Q: A loop proline lies between hydrophobic and charged patches on this target, a serine acetyltransferase. How does the antibody Fv meet that surface?

Target: MFNRLKEDIDNIMHKDPAIKSVMEVILYPSIHALLFHKVSHKLYKAKLYFLARLISQISRFLTGIEIHPGALIGRRVFIDHGMGVVIGETAEIGDNVTIYHGVTLGGVGTEQGKRHPSIGDNVIIGAGAKILGPIEIGENSKIGANSVVLKSVPKNKTVVGIPGKILEDII

Starting Fv: VH: QVQLVQSGAEVKKPGASVKVSCKASGYKFTRYYIHWVRQAPGQGLEWMGRINAYDGDTKYAPRLQDRVTMTRDTSTSTVYMELSSLRSEDTAVYYCARGRAFTINYWGQGTTVTVSS VL: DVVMTQSPLSLPVTLGQPASISCKSSQSLVLDGVYTFVNWFQQRPGQSPRRLIYEASERDSGVPDRFSGSGSGTDFTLKISRVEAEDVGVYYCMQGNYYPQTFGQGTRLEIK

Backbone model:
């Protein structure tokens, strides 16, 4: 538990060059949202669904970041600025992922089960992007700001636009 | 490179159980599901179930749910499938395969299980 | 359970000619109006299956461009633009939209 918290703090220090001291990390919504999520996720796994959602909603109120208790969040995830981020119940997020403000990892349909995206390692998701449905974003891919992504993306790709389209990497 | 290496062939009598192992390498084990699919001699493919390597969550085909158990060991990156109360119609090649919730993309070499009296 | 019905079940083809395999589902495979998780697999003689197509039309990495998938709703097609000797084997469609996941019966592709 504490090793994961230390990783998250170190990750913010590494990814944000504006930080002058480790104490400034306490001000970052990302660290608080991730900490609350650890608690809400434990409650969710214990089938204490109301309490899990209560903790998640308190976190949303305090940080502007909404993470459903069921979401699986990897190591060294950074939710930069964070306001208006929504991460759904069956979302899966890999390691070293960066998520900017206003991003939605959204579900489709009303049935139980996997209905939200799976995000591979080292993915960067630009501000306001909407990644919807039970699709996969391959590792090391980049999702452009305000893109609407409705199909799975292979590894090492860049996606832009509405609807999202893969930019082929010629270099 | 992704590899799924399964345990060796098994011969069992009716009523016994079999436990097949599937050792994964070449990727982050906890990021993916392992599915189990079997193929009776000369027949098509039958999905048996899957396990989420992250937390051990399982979903089994309804036909088999009373007899199948899937587990995983994250320290060895290994998934196990146990099928109990074996019948002659359970004679098949059993595959583990890596995937996500809705697709399968890498398959093990298969494990032949023969059930005979 | 969703039944996946393949046709033909046996497909003899002359080298260099196109081949087409149909897969029909017993119910629409359009999750929330948008998502179709139909997969195609190739099983060469004596080998494990290999994924060719995912999400109805997306070719997997390392799969030759002579393979293509298409379709929506209940009707799905795998096409091989020019059959080569290495394409011999059994082809399966699979739906992932609904629990439990189900396969078609298989189509055996043979060289005339």
């Amino acid at each position: 538990m504490f090793n994961r918290l230390k990783e998250d703090i170190d990750n913010i220090m590494h990814k944000d060059p504006a930080i002058k001291s480790v104490m400034e990390v306490i001000l970052y919504p990302s660290i608080h949202a991730l900490l609350f999520h650890k608690v809400s996720h434990k409650l969710y796994k214990a089938k204490l669904y109301f309490l899990a959602r209560l903790i998640s909603q308190i976190s949303r109120f305090l940080t502007g970041i909404e993470i459903h208790p069921g979401a699986l969040i990897g190591r060294r995830v950074f939710i930069d600025h964070g306001m208006g981020v929504v991460i759904g119940e069956t979302a899966e997020i890999g390691d070293n992922v960066t998520i900017y403000h206003g991003v939605t990892l959204g579900g489709v349909g009303t049935e139980q089960g996997k209905r939200h995206p799976s995000i591979g390692d080292n993915v960067i998701i630009g501000a306001g992007a909407k990644i919807l449905g039970p699709i996969e974003i391959g590792e090391n891919s980049k999702i452009g700001a305000n893109s609407v992504v409705l199909k799975s993306v292979p590894k090492n790709k860049t996606v832009v636009g509405i609807p999202g389209k893969i930019l082929e990497d010629i270099i | 490179q992704v590899q799924l290496v399964q345990s060796g062939a098994e011969v069992k009598k009716p009523g016994a159980s079999v436990k097949v192992s599937c050792k994964a390498s070449g990727y982050k084990f906890t990021r993916y599901y392992i599915h189990w699919v079997r193929q009776a001699p000369g027949q098509g493919l039958e999905w048996m179930g899957r396990i989420n390597a992250y937390d051990g969550d399982t979903k089994y085909a309804p036909r088999l749910q009373d007899r199948v158990t899937m587990t995983r060991d994250t320290s060895t990156s290994t998934v196990y499938m146990e099928l109990s109360s074996l019948r002659s119609e359970d004679t098949a090649v059993y595959y583990c395969a890596r995937g996500r919730a809705f697709t399968i993309n890498y398959w093990g070499q298969g494990t032949t299980v023969t059930v005979s009296s | 359970d969703v039944v996946m019905t393949q046709s033909p079940l046996s497909l003899p083809v002359t080298l260099g000619q196109p081949a087409s395999i149909s897969c029909k589902s017993s119910q629409s495979l359009v999750l929330d109006g948008v998502y179709t998780f139909v997969n195609w697999f190739q099983q060469r003689p004596g080998q494990s299956p290999r994924r060719l197509i995912y999400e109805a039309s997306e070719r997997d990495s390392g799969v030759p461009d002579r393979f293509s998938g298409s379709g929506s709703g209940t009707d799905f097609t795998l096409k091989i633009s020019r059959v080569e000797a290495e394409d011999v084997g059994v082809y399966y469609c699979m739906q992932g939209n609904y629990y439990p996941q189900t396969f078609g019966q298989g189509t055996r592709l043979e060289i005339k």

A: With each chain numbered sequentially, that proline is target Pro134, covered by VH Phe102, VL Tyr35 and VL Phe37. VH Lys28, Arg31 and Arg100 form salt bridges with acidic target residues. All structures and changes in binding here come from computation, not measurement.

Q: With the start as the reference, what does VH Phe102Met + VL Asn97Thr do to target engagement?

A: Predicted engagement is much stronger, and this becomes the reference. In CDR-H3, methionine keeps phenylalanine's contact with target Pro134 but leaves Lys114. VL position 97, in CDR-L3, makes no steady contact either way. Elsewhere, packing appears against target Glu111, Ser118 and Ile135, so the loops may settle better, though neither mutation can be credited alone.

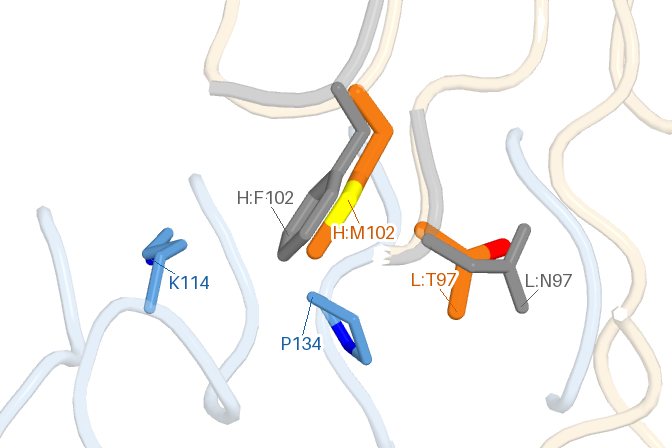
VH Phe102Met + VL Asn97Thr, with old side chains gray, new ones orange, and target Lys114 and Pro134 blue. Throughout, dashed lines are the polar contacts of just the one model drawn; a bond that most other predictions lack is treated as absent in the text.

Q: Does VL Phe37Asp sacrifice binding strength?

A: No, predicted strength is roughly preserved, and the reference stays. The CDR-L1 ring rests on target Pro134 and Ile135, whereas aspartate finds no lasting partner. A new hydrogen bond from VH Tyr33 to target Glu92 may help compensate.

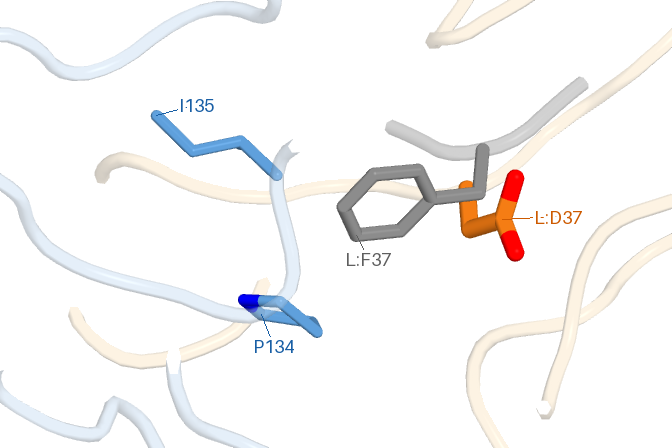
VL Phe37Asp beside target Pro134 and Ile135.

Q: Would VH Asn52Leu + VH Tyr54Phe make this a weaker binder?

A: Yes, it is predicted to be weaker. Before and after, these CDR-H2 residues meet the target similarly: position 52 grazes target Leu72 and Glu92, and the ring at 54 lies against Leu72. Both mutations remove polar groups, but the contacts do not explain the loss.

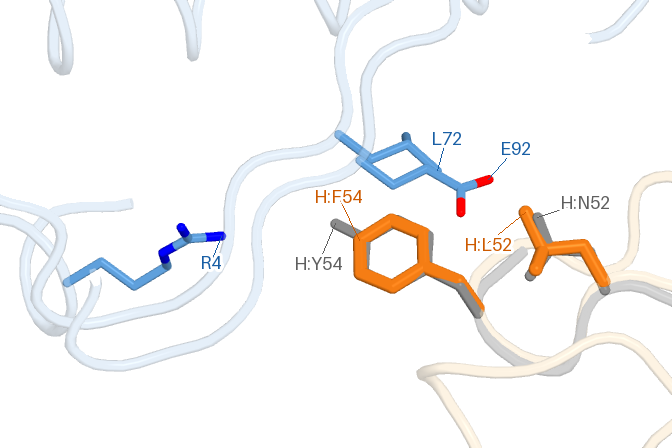
VH Asn52Leu + VH Tyr54Phe near target Leu72 and Glu92.

Q: What is the likely consequence of VH Arg100Tyr?

A: Probably little change in engagement, so arginine stays. Tyrosine gives up this CDR-H3 position's salt bridges to target Glu92 and Glu136 and its packing against Ser118. It still leans on Glu136, and VH Tyr33 gains a hydrogen bond to Glu92, perhaps offsetting the lost charge.

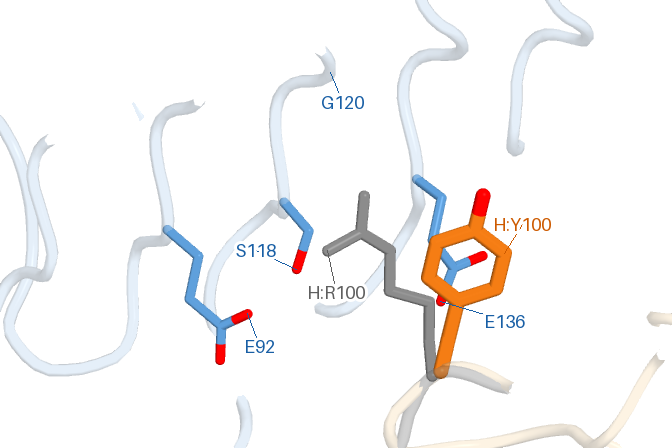
VH Arg100Tyr among target Glu92, Ser118 and Glu136.

Q: Does VL Tyr54Trp + VL Tyr98Thr cost binding strength?

A: Yes, the predicted cost is large. Framework VL Tyr54 only brushes target Ser152 and Pro154, while VL Tyr98 in CDR-L3 sits against target Glu111. The candidate cannot be placed reliably on the target, so it is unclear whether added bulk or the lost ring matters more.

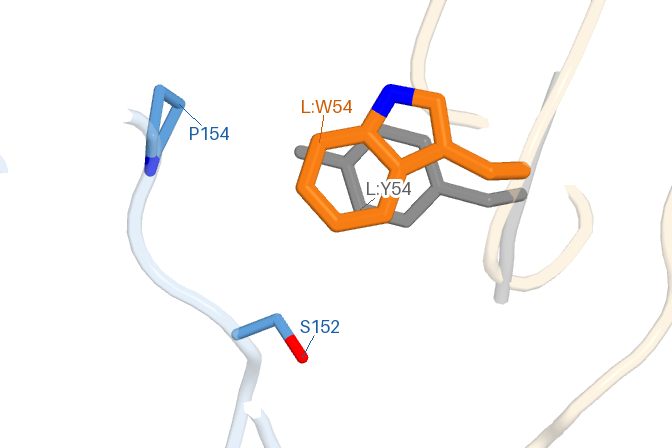
VL Tyr54Trp near target Ser152 and Pro154.

Q: Is the binder weaker with VH Tyr33His + VH Met102Glu?

A: Far weaker, by prediction. In the reference, VH Tyr33 in CDR-H1 skims target Glu92, and VH Met102 covers target Pro134. Putting a charge against that nonpolar ring may be costly, but the candidate's modelled arrangement is too uncertain to show this, and the histidine could contribute.

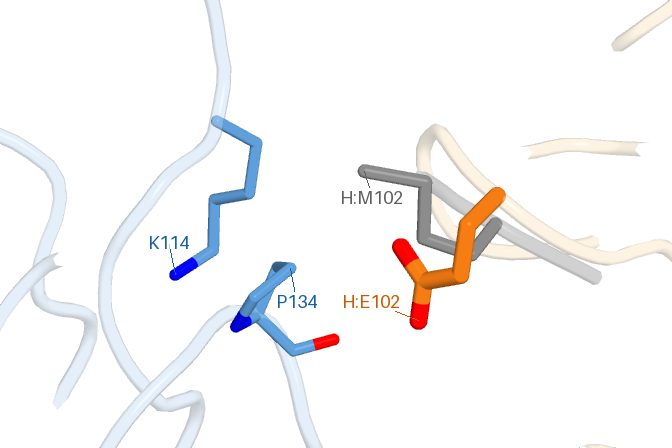
VH Met102Glu near target Lys114 and Pro134.

Q: How should VH Tyr33Asp + VH Met102Ala affect engagement?

A: Expected engagement is about the same, and the reference holds. Aspartate makes no steady contact, alanine scarcely reaches target Pro134, and neighbouring VH Ala101 shifts from target Lys114 to Ile135 and Glu136. A large side chain at VH 102 thus seems dispensable, at least in this pairing.

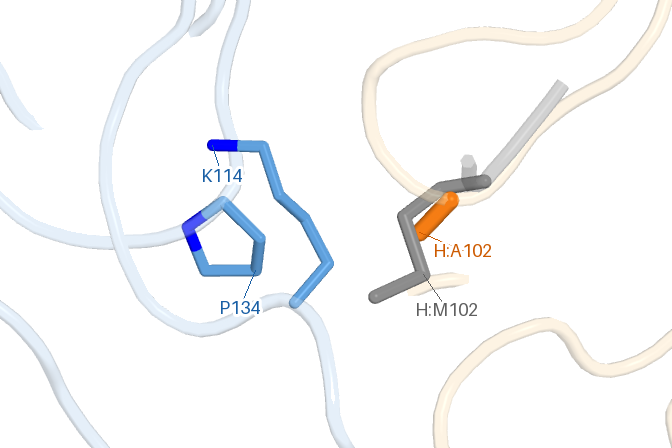
VH Met102Ala near target Lys114 and Pro134.

Q: Is any strength given up with VL Tyr35Phe?

A: No, computed strength improves, making this the reference. The CDR-L1 ring stays against target Val108, Leu132, Gly133 and Leu150, while losing its Ile135 contact and its hydrogen bond to the Leu132 backbone. In such a hydrophobic patch, that bond may not repay the cost of stripping water from the hydroxyl.

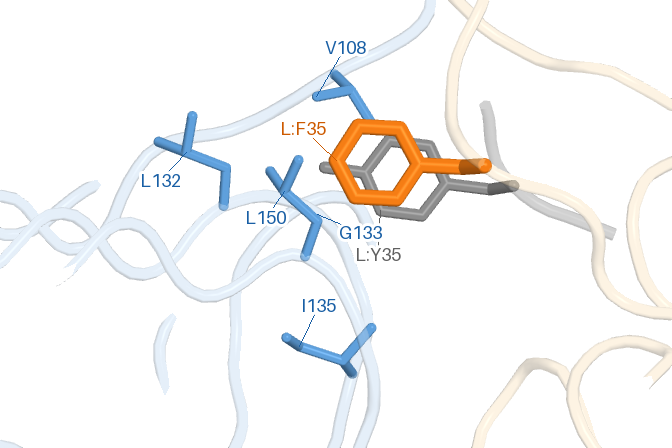
VL Tyr35Phe among target Val108, Leu132, Gly133, Ile135 and Leu150.

Q: Might VL Leu31Arg + VL Asp32Tyr weaken the binder?

A: Yes, modelled binding is far weaker. In CDR-L1, arginine trades leucine's packing against target Val108 and Gly109 for a salt bridge with Glu111. Tyrosine lies against both of the former residues but hydrogen-bonds to the target backbone at Thr110, where aspartate uses Gly109. The larger pair may fit this loop poorly despite its new contacts.

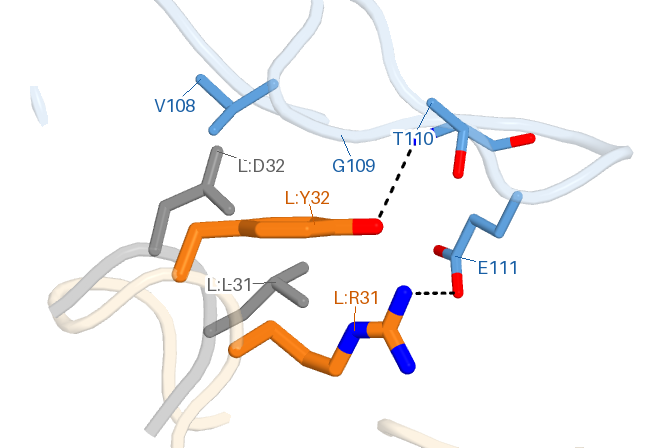
VL Leu31Arg + VL Asp32Tyr along target Val108, Gly109, Thr110 and Glu111.

Q: What follows for engagement from VH Arg100Asn + VL Asp32Met?

A: It is predicted to weaken. Asparagine offers a hydrogen bond to target Glu136 in place of salt bridges to Glu92 and Glu136. Methionine still touches target Val108 but loses the Gly109 backbone bond. Since tyrosine at VH 100 sheds the same bridges without penalty, lost charge there is unlikely to be the whole explanation.

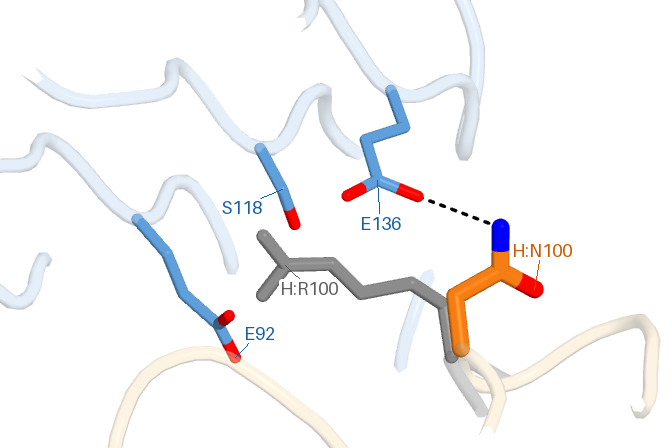
VH Arg100Asn among target Glu92, Ser118 and Glu136.

Q: Does VL Leu31Ile + VL Phe37Leu sacrifice strength?

A: Yes, computed strength falls. Isoleucine retains target Val108 but loses Gly109, and leucine only grazes Pro134, where phenylalanine covers it and Ile135. The bond from VL Asp32 to target Gly109 also goes, as does the bridge from VH Arg100 to target Glu92. Because VL 37 tolerates aspartate in an earlier candidate, isoleucine's branching near the backbone is a plausible but unproven cause.

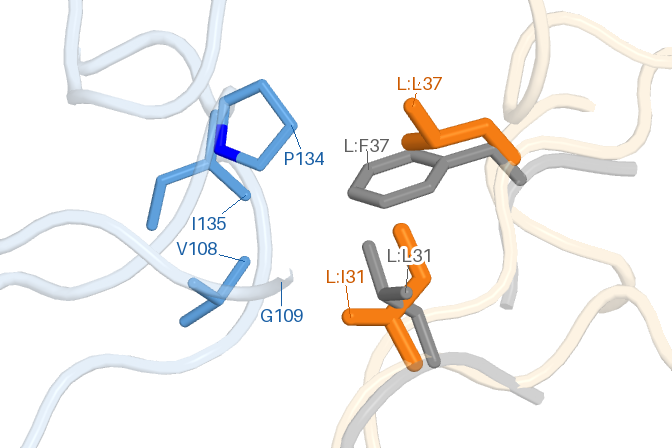
VL Leu31Ile + VL Phe37Leu beside target Val108, Gly109, Pro134 and Ile135.

Q: Would VL Glu58Ser + VL Tyr99Leu leave a weaker binder?

A: A stronger one is predicted, in fact, and it becomes the reference. Serine in CDR-L2 gives up glutamate's salt bridge with target Lys151. In CDR-L3, tyrosine hardly reaches target Glu111, whereas leucine settles against Gln112. That glutamine also gains hydrogen bonds from VH Arg50 and the VL Gly96 backbone, plus packing from VH Met102. The smaller leucine may make room for this network, though its effect is not isolated.

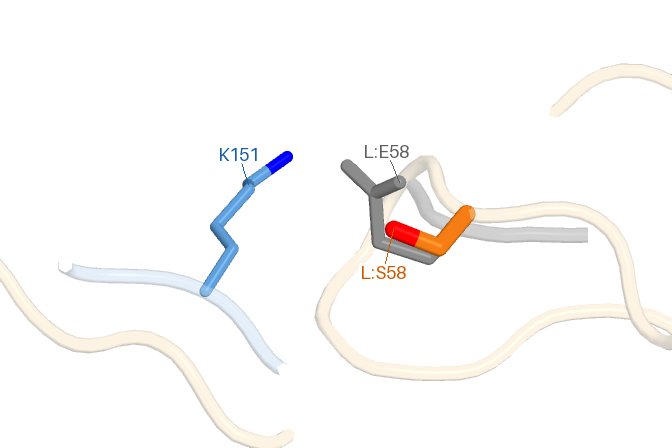
VL Glu58Ser beside target Lys151.

Q: What is the outlook for engagement with VH Arg50Gln + VL Leu99Asp?

A: Much weaker engagement is expected. Arginine in CDR-H2 hydrogen-bonds to both the backbone and side chain of target Gln112, and leucine lies alongside it. Neither replacement holds a target contact, and VH Met102 and the VL Gly96 and Thr97 backbones also release Gln112, suggesting that these contacts depend on one another.

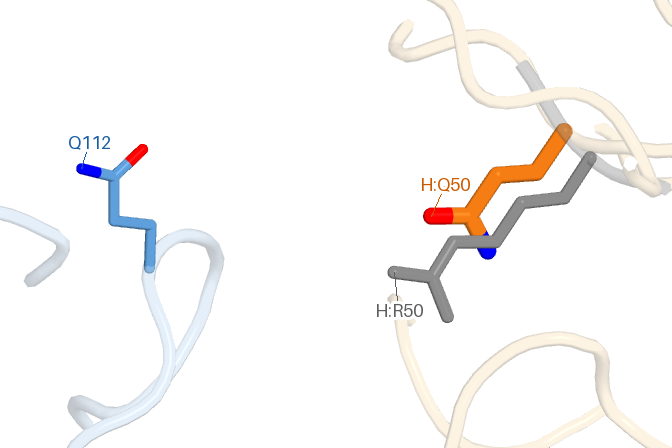
VH Arg50Gln beside target Gln112.

Q: Does VL Ser58His + VL Leu99Tyr cost any strength?

A: Yes, a great deal in the prediction. Histidine, like serine, only brushes target Lys151, adding a light touch on Ser152. The restored tyrosine lacks leucine's contact with target Gln112, and VH Arg50 and Met102 lose interactions there too. This again points to leucine at VL 99, without clearing the histidine.

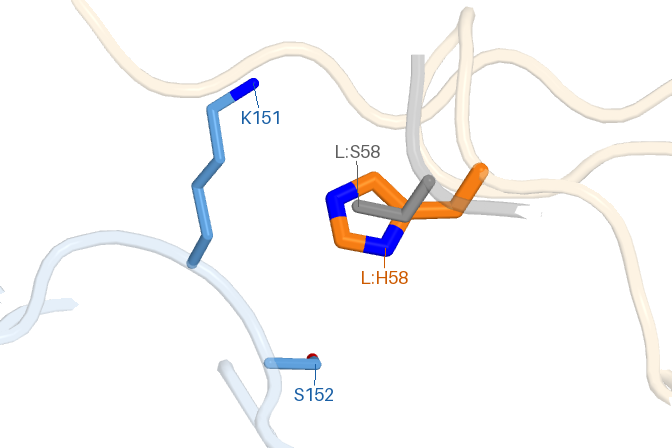
VL Ser58His near target Lys151 and Ser152.

Q: Is VH Tyr33Phe + VL Glu55Asp a weaker binder than the reference?

A: Yes, far weaker as modelled. Phenylalanine loses tyrosine's faint contact with target Lys114. In CDR-L2, aspartate keeps glutamate's hydrogen bonds to target Ser152 but no longer packs against it. Its shorter reach may strain the fit, although such small contact changes hardly account for so large a drop.

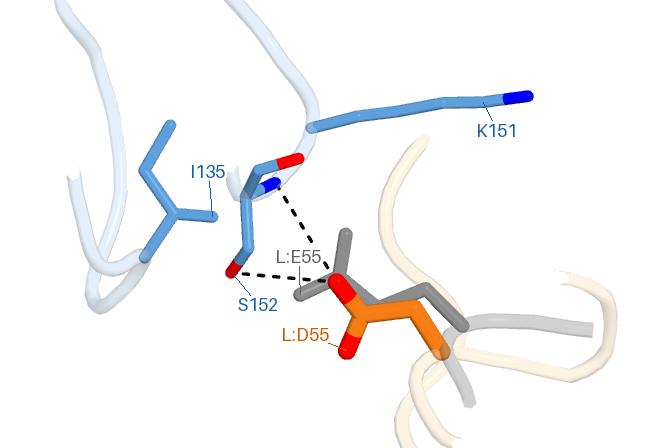
VL Glu55Asp near target Ile135, Lys151 and Ser152.

Q: Which candidate is best overall?

A: The one carrying VH Phe102Met + VL Tyr35Phe + VL Glu58Ser + VL Asn97Thr + VL Tyr99Leu. It is predicted to bind far better than the start, with a confidently modelled interface.

Its sequence: VH: QVQLVQSGAEVKKPGASVKVSCKASGYKFTRYYIHWVRQAPGQGLEWMGRINAYDGDTKYAPRLQDRVTMTRDTSTSTVYMELSSLRSEDTAVYYCARGRAMTINYWGQGTTVTVSS VL: DVVMTQSPLSLPVTLGQPASISCKSSQSLVLDGVFTFVNWFQQRPGQSPRRLIYEASSRDSGVPDRFSGSGSGTDFTLKISRVEAEDVGVYYCMQGTYLPQTFGQGTRLEIK

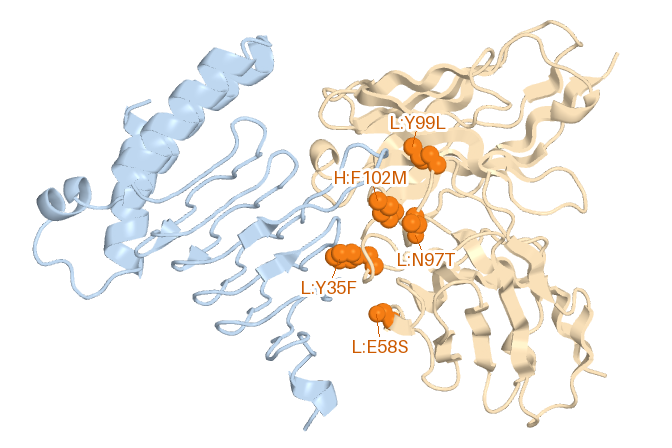
The whole final complex, with the target pale blue, the binder pale orange and side chains that differ from the start as orange spheres.

Q: What does this target want from a binder?

A: The predictions favor a nonpolar ring at VL 35 against target Val108, Leu132 and Leu150, the only gain traced to a single mutation. They also favor surrounding target Gln112 with VL Leu99, VH Met102 and hydrogen bonds from VH Arg50 and the CDR-L3 backbone. Paired mutations support keeping VL Leu31 and Asp32 at the target's Val108 loop, and VL Glu55 at target Ser152.

VH Lys28 and Arg31 supply positive charge to target Asp95 and Asp121, though neither is varied. The salt bridges of VH Arg100 and VL Glu58 and the ring of VL Phe37 look replaceable in some settings.

The predictions disfavor candidates with bulkier residues at VL 31 and 32, glutamate at VH 102, aspartate or tyrosine at VL 99, a shorter acid at VL 55, less polar residues at VH 52 and 54, or VL Tyr54Trp + VL Tyr98Thr. Each warning rests on paired mutations, so it applies most firmly to the combination.